Client: The target is an acyl-CoA thioesterase from Alphaproteobacteria: MSEPFIHEIKVTWGDCDPAQIVYTGRIPNFCLDAINAFVDHHLGGGWFVQEMDNDMGMPFVSMALDFRAPVTPRHPLRCEVVPTRLGNTSITFRVTGRQDGKLNFEGTFTEVFVQASTFTKNPPPDHVRAVLEPLVRD

The starting minibinder is: GAFRITIPIRFRFRGHSYTLLVIIERDEDGDHQRLTIRPRNDDPDDDRVLRFDKDSPLRELWDFILDFAHEFFRRFR

Structure prediction before any mutation:
Amino acid sequence: MSEPFIHEIKVTWGDCDPAQIVYTGRIPNFCLDAINAFVDHHLGGGWFVQEMDNDMGMPFVSMALDFRAPVTPRHPLRCEVVPTRLGNTSITFRVTGRQDGKLNFEGTFTEVFVQASTFTKNPPPDHVRAVLEPLVRD
Amino acid sequence: GAFRITIPIRFRFRGHSYTLLVIIERDEDGDHQRLTIRPRNDDPDDDRVLRFDKDSPLRELWDFILDFAHEFFRRFR
Repeated sequence: MSEPFIHEIKVTWGDCDPAQIVYTGRIPNFCLDAINAFVDHHLGGGWFVQEMDNDMGMPFVSMALDFRAPVTPRHPLRCEVVPTRLGNTSITFRVTGRQDGKLNFEGTFTEVFVQASTFTKNPPPDHVRAVLEPLVRD
Repeated sequence: GAFRITIPIRFRFRGHSYTLLVIIERDEDGDHQRLTIRPRNDDPDDDRVLRFDKDSPLRELWDFILDFAHEFFRRFR
């Protein structure tokens, strides 16, 4: 069926605290960037394109993020993004970060679908659901 | 040691009151640190959608929460 989507992030010195590891506050933003890359790849444009050209917003509403090992600039950060639930108006992603095969973090991120022009919750268009539904793995 | 702290952040947005929960946890051995940010009502099918990410009108609150969590985890890493 589908292979896992991987988004690779170049971690730089500017992402790090004085102990030379990535600021924890950067990790949620890396995850959101990876999810946006997933959307770009599967839907033909990231969040900006979906909102501006297709009137579909996907605002973030919640996350839970488990930190297992520090992220450092020594290796690329490989973020696996998998939708784990597709509801009527919502989608939950699992994002797993690894460097050099070692698990750095794992998180779940829930977004809702809205009609961007009105900012009201709305099921995704049928063609979007048709793309996303076969990708769901729990 | 192990801890779990829950910080409710209450605010008003577009005439409605919201509560976000920022939950910071660490297990006894320090091997597992967890950050949860969610509304008090976390049913994603609820009609009252709140956008609170880095690209939203609430982005400053998002950035504040992340900075706060970073300082907390820095002390326990």

Consultant: None of these binders has been made or assayed, so all structures and binding effects are predictions.

Client: The first step is D31F in a binder loop, where the aspartate only grazes target F67 and R68. What happens?

Consultant: Predicted binding is much weaker, and the starting design remains the incumbent, the best so far. The variant has no reliable placement on the target. The faint original contacts don't explain this, though the loop may need a small polar residue to hold its shape.

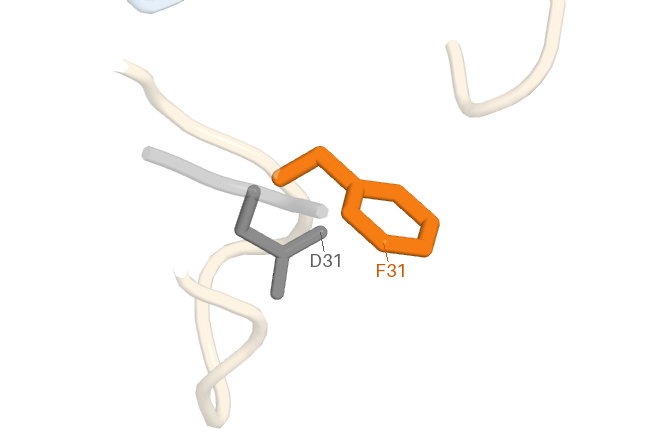
Binder mutation D31F, with the old side chain gray and the new one orange; target residues, otherwise blue, are too distant to appear. In every panel, a dashed line is a polar contact in that particular model; the text goes by what most predictions agree on, which may be fewer bonds.

Client: What about H32W/Q33V/R77L? Binder H32 rests on target R68, and Q33, in strand 3, meets target F67 through packing and a backbone hydrogen bond. Binder R77 touches target I21 and forms a salt bridge with D17.

Consultant: The combination ranks far worse and is dropped. Its binding mode is uncertain. Leucine cannot keep the salt bridge, but any of the three mutations could be responsible.

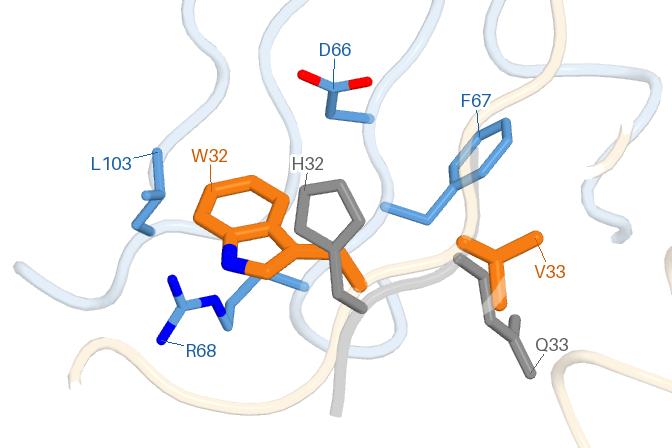
H32W and Q33V beside target D66, F67, R68 and L103.

Client: And L50S, at a loop leucine that just brushes target F60 and V61?

Consultant: It is predicted to be neutral, so the incumbent stays. Serine skims the same residues, plus target P59 and F119, suggesting that this position contributes little.

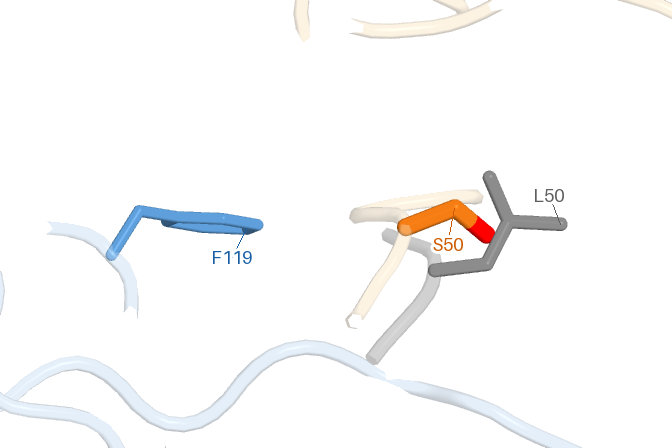
L50S near target F119.

Client: Binder I37, in strand 3, lies against target M63, and their backbones share a hydrogen bond. How does I37D fare?

Consultant: It is predicted to be strongly deleterious and is not kept. No dependable complex emerges. A likely cause is the cost of burying a charge beside methionine, and aspartate is also a poor strand former.

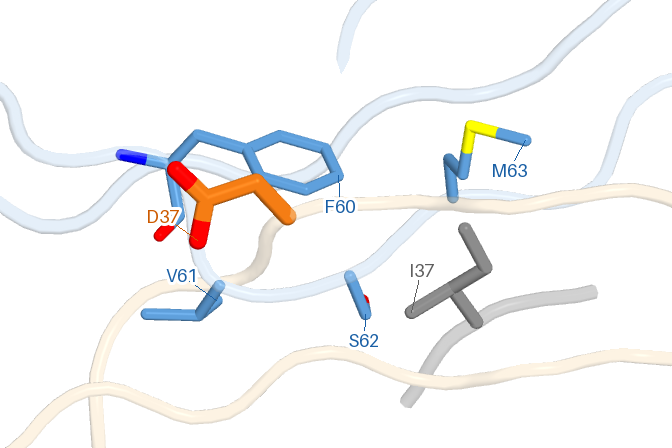
I37D overlaid on the earlier pose, with target F60, V61, S62 and M63.

Client: What does I37A do at that same contact with target M63?

Consultant: Predicted binding is essentially unchanged, and isoleucine stays. Alanine retains both the hydrogen bond and the packing. Binder W62 gains contact with target M63 while a few other contacts lapse. Aspartate's problem therefore seems to be its chemistry more than its size.

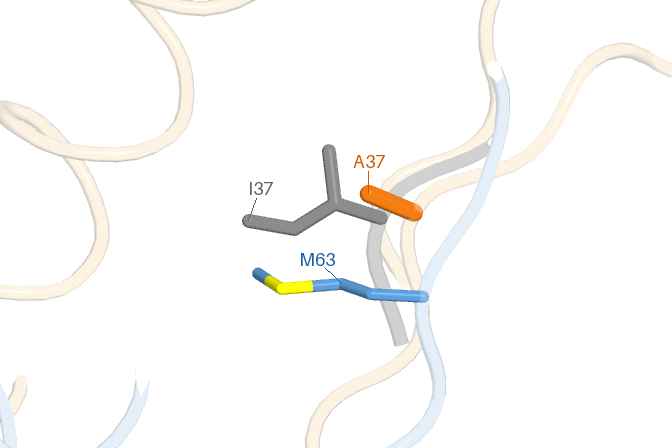
I37A against target M63.

Client: Next is T36V/I37Y/L66A. Binder T36 touches target A64, I37 touches target M63, and L66, on the binder's helix, covers target G25 and P28.

Consultant: Predicted binding is greatly reduced, so the incumbent holds. There is no trustworthy pose to inspect. Tyrosine might crowd the paired strands and alanine might leave a gap under the helix, but their effects can't be separated.

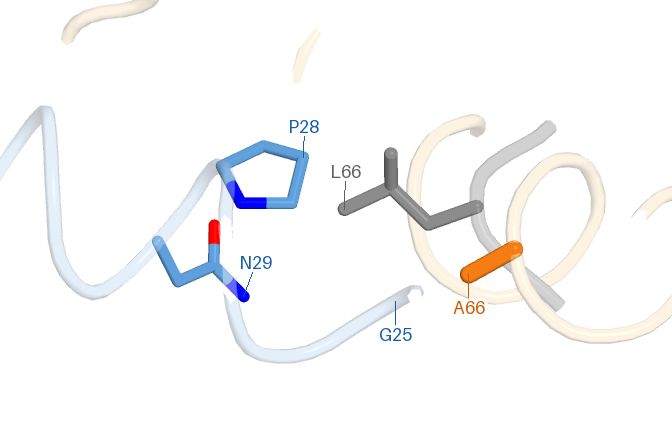
L66A overlaid on the earlier pose, with target G25, P28 and N29.

Client: How about the loop mutations D45Y/V49F/R51Y? Binder D45 hardly reaches target K121, while V49 nestles among target P59, V112, V114, F119 and K121. Binder R51 touches target P59 and pairs with the charge of E51.

Consultant: Together they rank about level with the incumbent and are not adopted. Binder Y45 makes a backbone hydrogen bond to target K121, F49 trades target P59 for V61, and Y51 lies on target P59 and F119. The new contacts may offset the lost salt bridge.

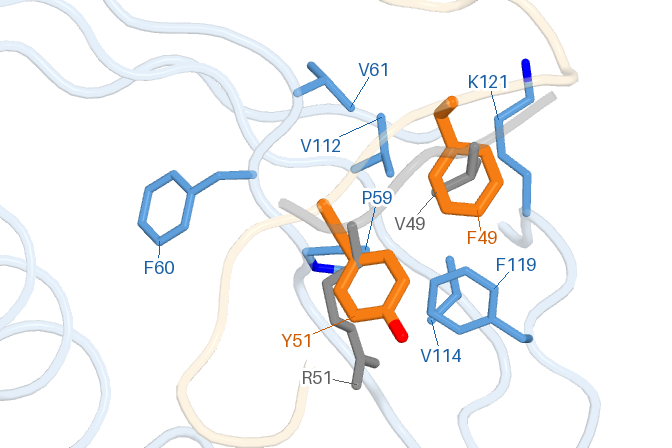
V49F and R51Y among target P59, V61, V112, V114, F119 and K121.

Client: And R38N/F52W/H70Y? Binder R38 lightly touches target V61 and S62, and F52 sits on target F60 and V61. Binder H70 contacts target Y23 and T24, hydrogen bonding to the latter's backbone.

Consultant: This set is predicted to destabilize the complex and is discarded. Its geometry is unresolved. The larger rings may fit poorly, though no single mutation can be blamed.

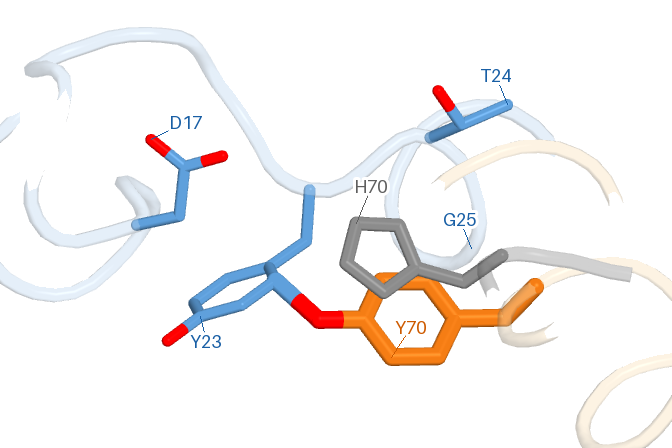
H70Y beside target D17, Y23, T24 and G25.

Client: What of H32E alone, where the histidine leans on target R68?

Consultant: It ranks worse, so histidine stays. Glutamate near arginine might suggest a salt bridge, but no convincing pose supports one. Perhaps another negative charge disturbs this already acidic binder loop.

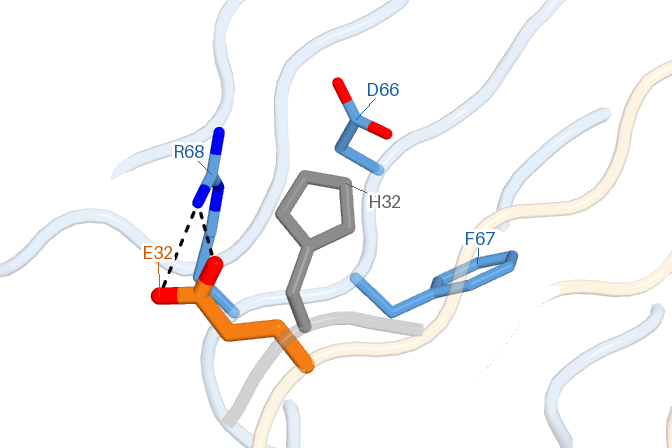
H32E near target D66, F67 and R68.

Client: Binder P39, in strand 3, makes only glancing contact with target V61 and S62. What does P39V do?

Consultant: Predicted binding is much stronger, making this the new incumbent. Binder V39 forms a backbone hydrogen bond with target V61. Proline lacks an amide hydrogen, whereas valine has one and favors strands, so the pairing probably extends further. Binder I37, R38 and D47 also gain packing against target F60, S62 and T120, respectively, although a few contacts disappear, including binder T36 with target A64.

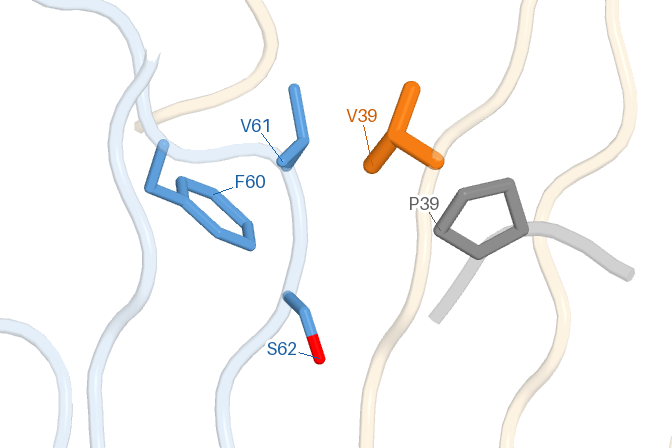
P39V alongside target F60, V61 and S62.

Client: With V39 carried forward, how does F52W/K54F/L66H fare? Binder F52 now only grazes target F60. Binder K54 touches target N29 and forms a salt bridge with D33, and L66 covers target G25 and P28.

Consultant: It ranks far below the incumbent and is set aside. Binder W52 reaches target M63 and hydrogen bonds to the backbone of F60, but F54 scarcely meets target N29, and H66 keeps only target G25. Losing the salt bridge and some nonpolar packing plausibly outweighs the gains.

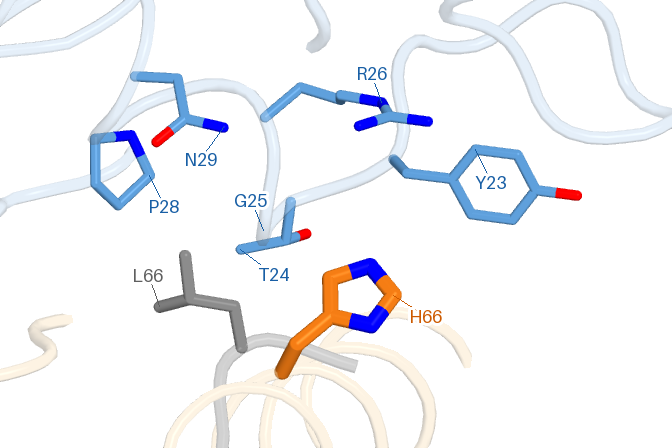
L66H with target Y23, T24, G25, R26, P28 and N29.

Client: Then R48P/L66F/H70F? Binder R48 touches target F119 and hydrogen bonds to the backbone of T118. Binder L66 lies over target G25 and P28, while H70 contacts target Y23 and hydrogen bonds to D17 and T24.

Consultant: The trio is predicted to be highly deleterious, leaving the incumbent in place. The variant cannot be positioned with confidence. Phenylalanine cannot replace histidine's hydrogen bonds, and proline may distort the loop, but neither effect is isolated.

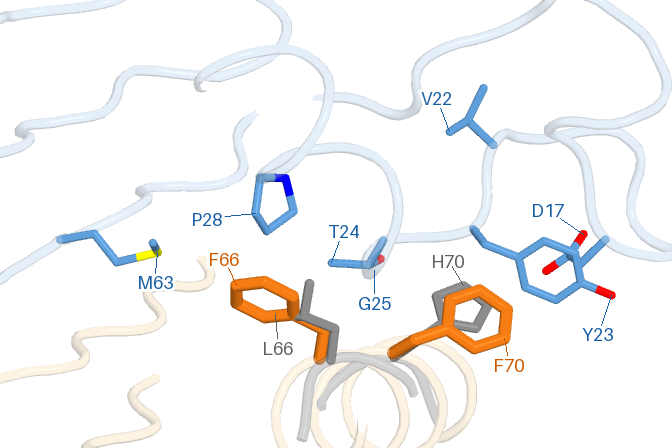
H70F and L66F near target D17, Y23, T24, G25 and P28.

Client: What about Q33R/F73L/R75F? Binder Q33 pairs with target F67, F73 touches target T24 and F67, and R75 has no lasting contact.

Consultant: Predicted binding is improved, and all three join V39 in the incumbent. Binder R33 preserves the backbone bond and packing, and L73 keeps only target F67. Binder F75 settles against target I21, F67, R68, A69 and P70. Covering that largely nonpolar patch is a plausible source of the gain, though the mutations share the credit.

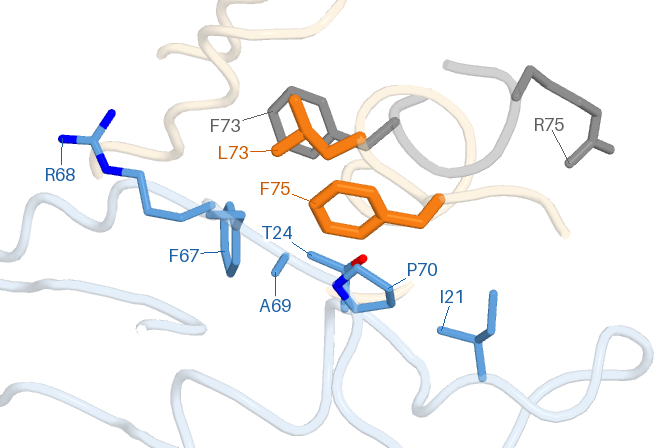
R75F and F73L, with the old binder overlaid on the new pose, beside target I21, T24, F67, R68, A69 and P70.

Client: And R33Y, replacing the arginine that lies on target F67 and bonds to its backbone?

Consultant: Predicted binding is weaker, so arginine stays. Tyrosine keeps the backbone bond but loses the packing, and binder F75 loses target I21 and F67. The new ring may unsettle the neighboring patch.

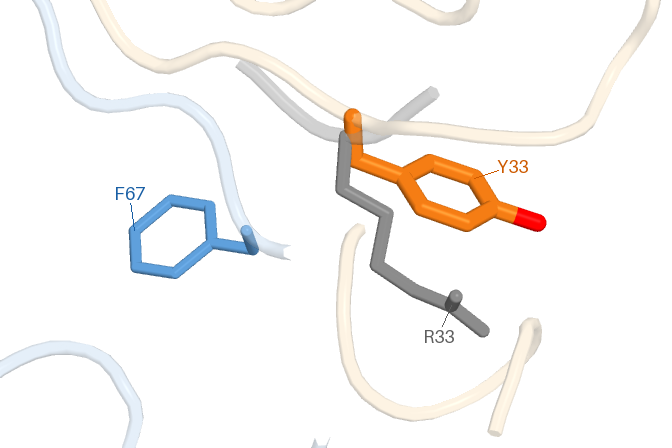
R33Y next to target F67.

Client: Binder R38 now rests against target S62. Does R38K matter?

Consultant: The swap is predicted to be neutral and isn't retained. Lysine makes the same contact, so either long, positive side chain seems to serve.

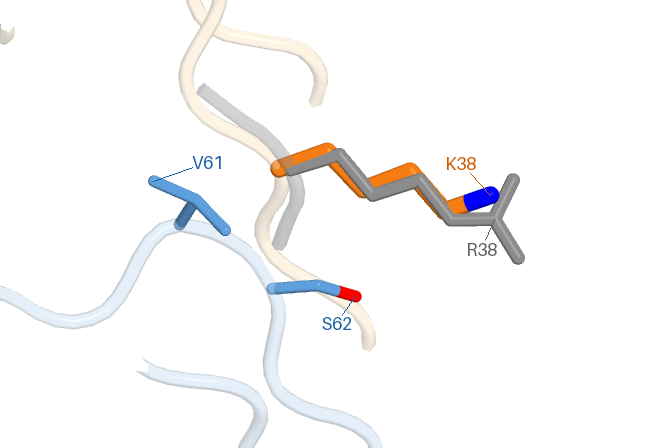
R38K beside target V61 and S62.

Client: How does L66S fare, at the helix contact with target G25 and P28?

Consultant: Predicted binding is reduced, and leucine is kept. Serine touches target G25 but no longer P28, while binder V49 loses target K121 and F75 loses target I21. A small polar side chain probably covers the proline ring too poorly to seat the helix well.

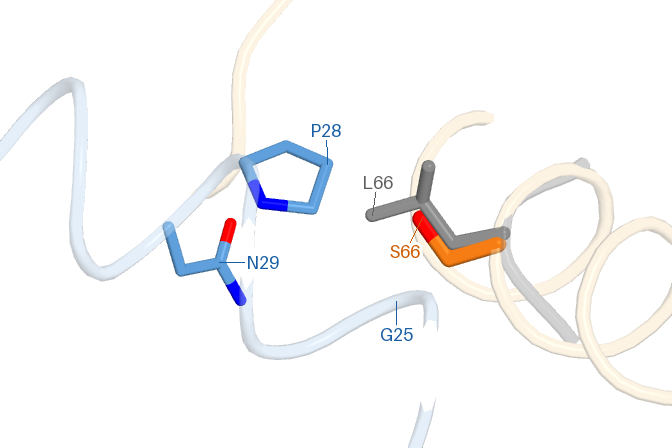
L66S facing target G25, P28 and N29.

Client: What about F76E, at a loop phenylalanine that only skims target I21?

Consultant: It ranks about the same, and the incumbent stands. Glutamate is just as marginal against target I21, suggesting that the ring adds little.

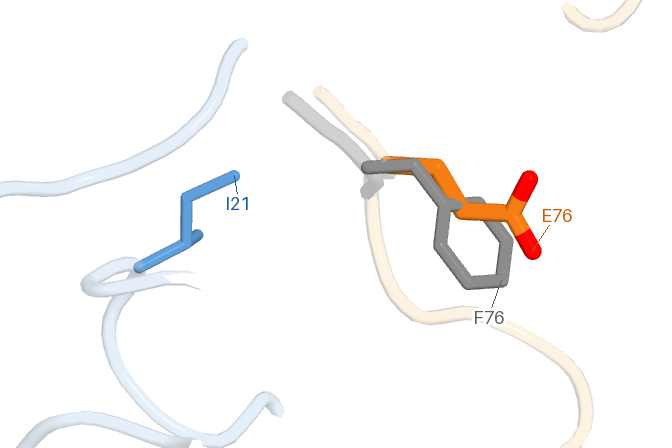
F76E near target I21.

Client: And F76T, at that same light contact with target I21?

Consultant: Predicted binding is again unchanged, so phenylalanine remains. Threonine also just brushes target I21, consistent with a tolerant position at the rim.

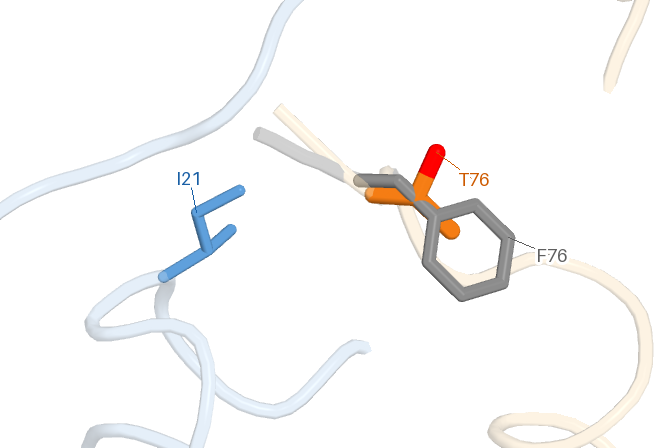
F76T near target I21.

Client: What happens with R33F/W62A/F75R? Binder R33 pairs with target F67. Binder W62 contacts target P28, L32, F60 and M63 and hydrogen bonds to N29. Binder F75 covers target I21 and F67 through P70.

Consultant: This step is predicted to destabilize the complex severely and is rejected. Binder F33 keeps both interactions with target F67, but neither A62 nor R75 holds a persistent contact. Removing two aromatic anchors is the likely cause, with their shares unknown.

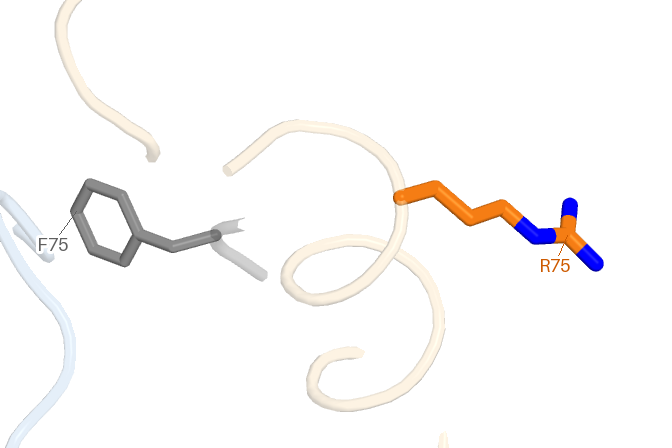
F75R, with the old binder overlaid on the new pose and no target residue near enough to draw.

Client: Which design is best overall?

Consultant: The incumbent carrying Q33R/P39V/F73L/R75F ranks far better than the start and has a confidently predicted interface. Its sequence is: GAFRITIPIRFRFRGHSYTLLVIIERDEDGDHRRLTIRVRNDDPDDDRVLRFDKDSPLRELWDFILDFAHEFLRFFR

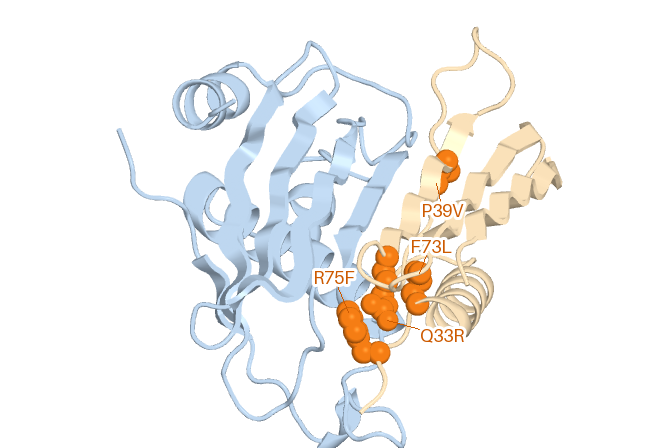
The final complex, with the target pale blue, the binder pale orange and side chains that differ from the start as orange spheres.

Client: So what does this target want from a binder?

Consultant: The predictions favor a strand paired along the target's own, with binder positions 33, 35, 37 and 39 making backbone hydrogen bonds to target F67, L65, M63 and V61. Position 39 does best with a strand former that has a free amide hydrogen, such as valine. Position 37 suits a modest nonpolar side chain, either isoleucine or alanine, and 33 prefers arginine to tyrosine.

Around that strand, they favor nonpolar anchors: binder W62 against target P28, L32, F60 and M63, L66 over target G25 and P28, F75 on the patch around target I21 and P70, and V49 beside target V112 and V114. Of these, only L66 is supported by a single mutation. The modelled complex also retains hydrogen bonds from binder H70 to target D17 and T24, and salt bridges from binder R34, R51 and K54 to target D66, E51 and D33, respectively.

Binder positions 38, 50 and 76 tolerate the substitutions tried. The predictions argue against proline at 39, aspartate at 37, serine at 66, and combinations that strip away the aromatic anchors or histidine's hydrogen bonds. They also disfavor phenylalanine at 31 and glutamate at 32, so a loop with little target contact is not necessarily free to change.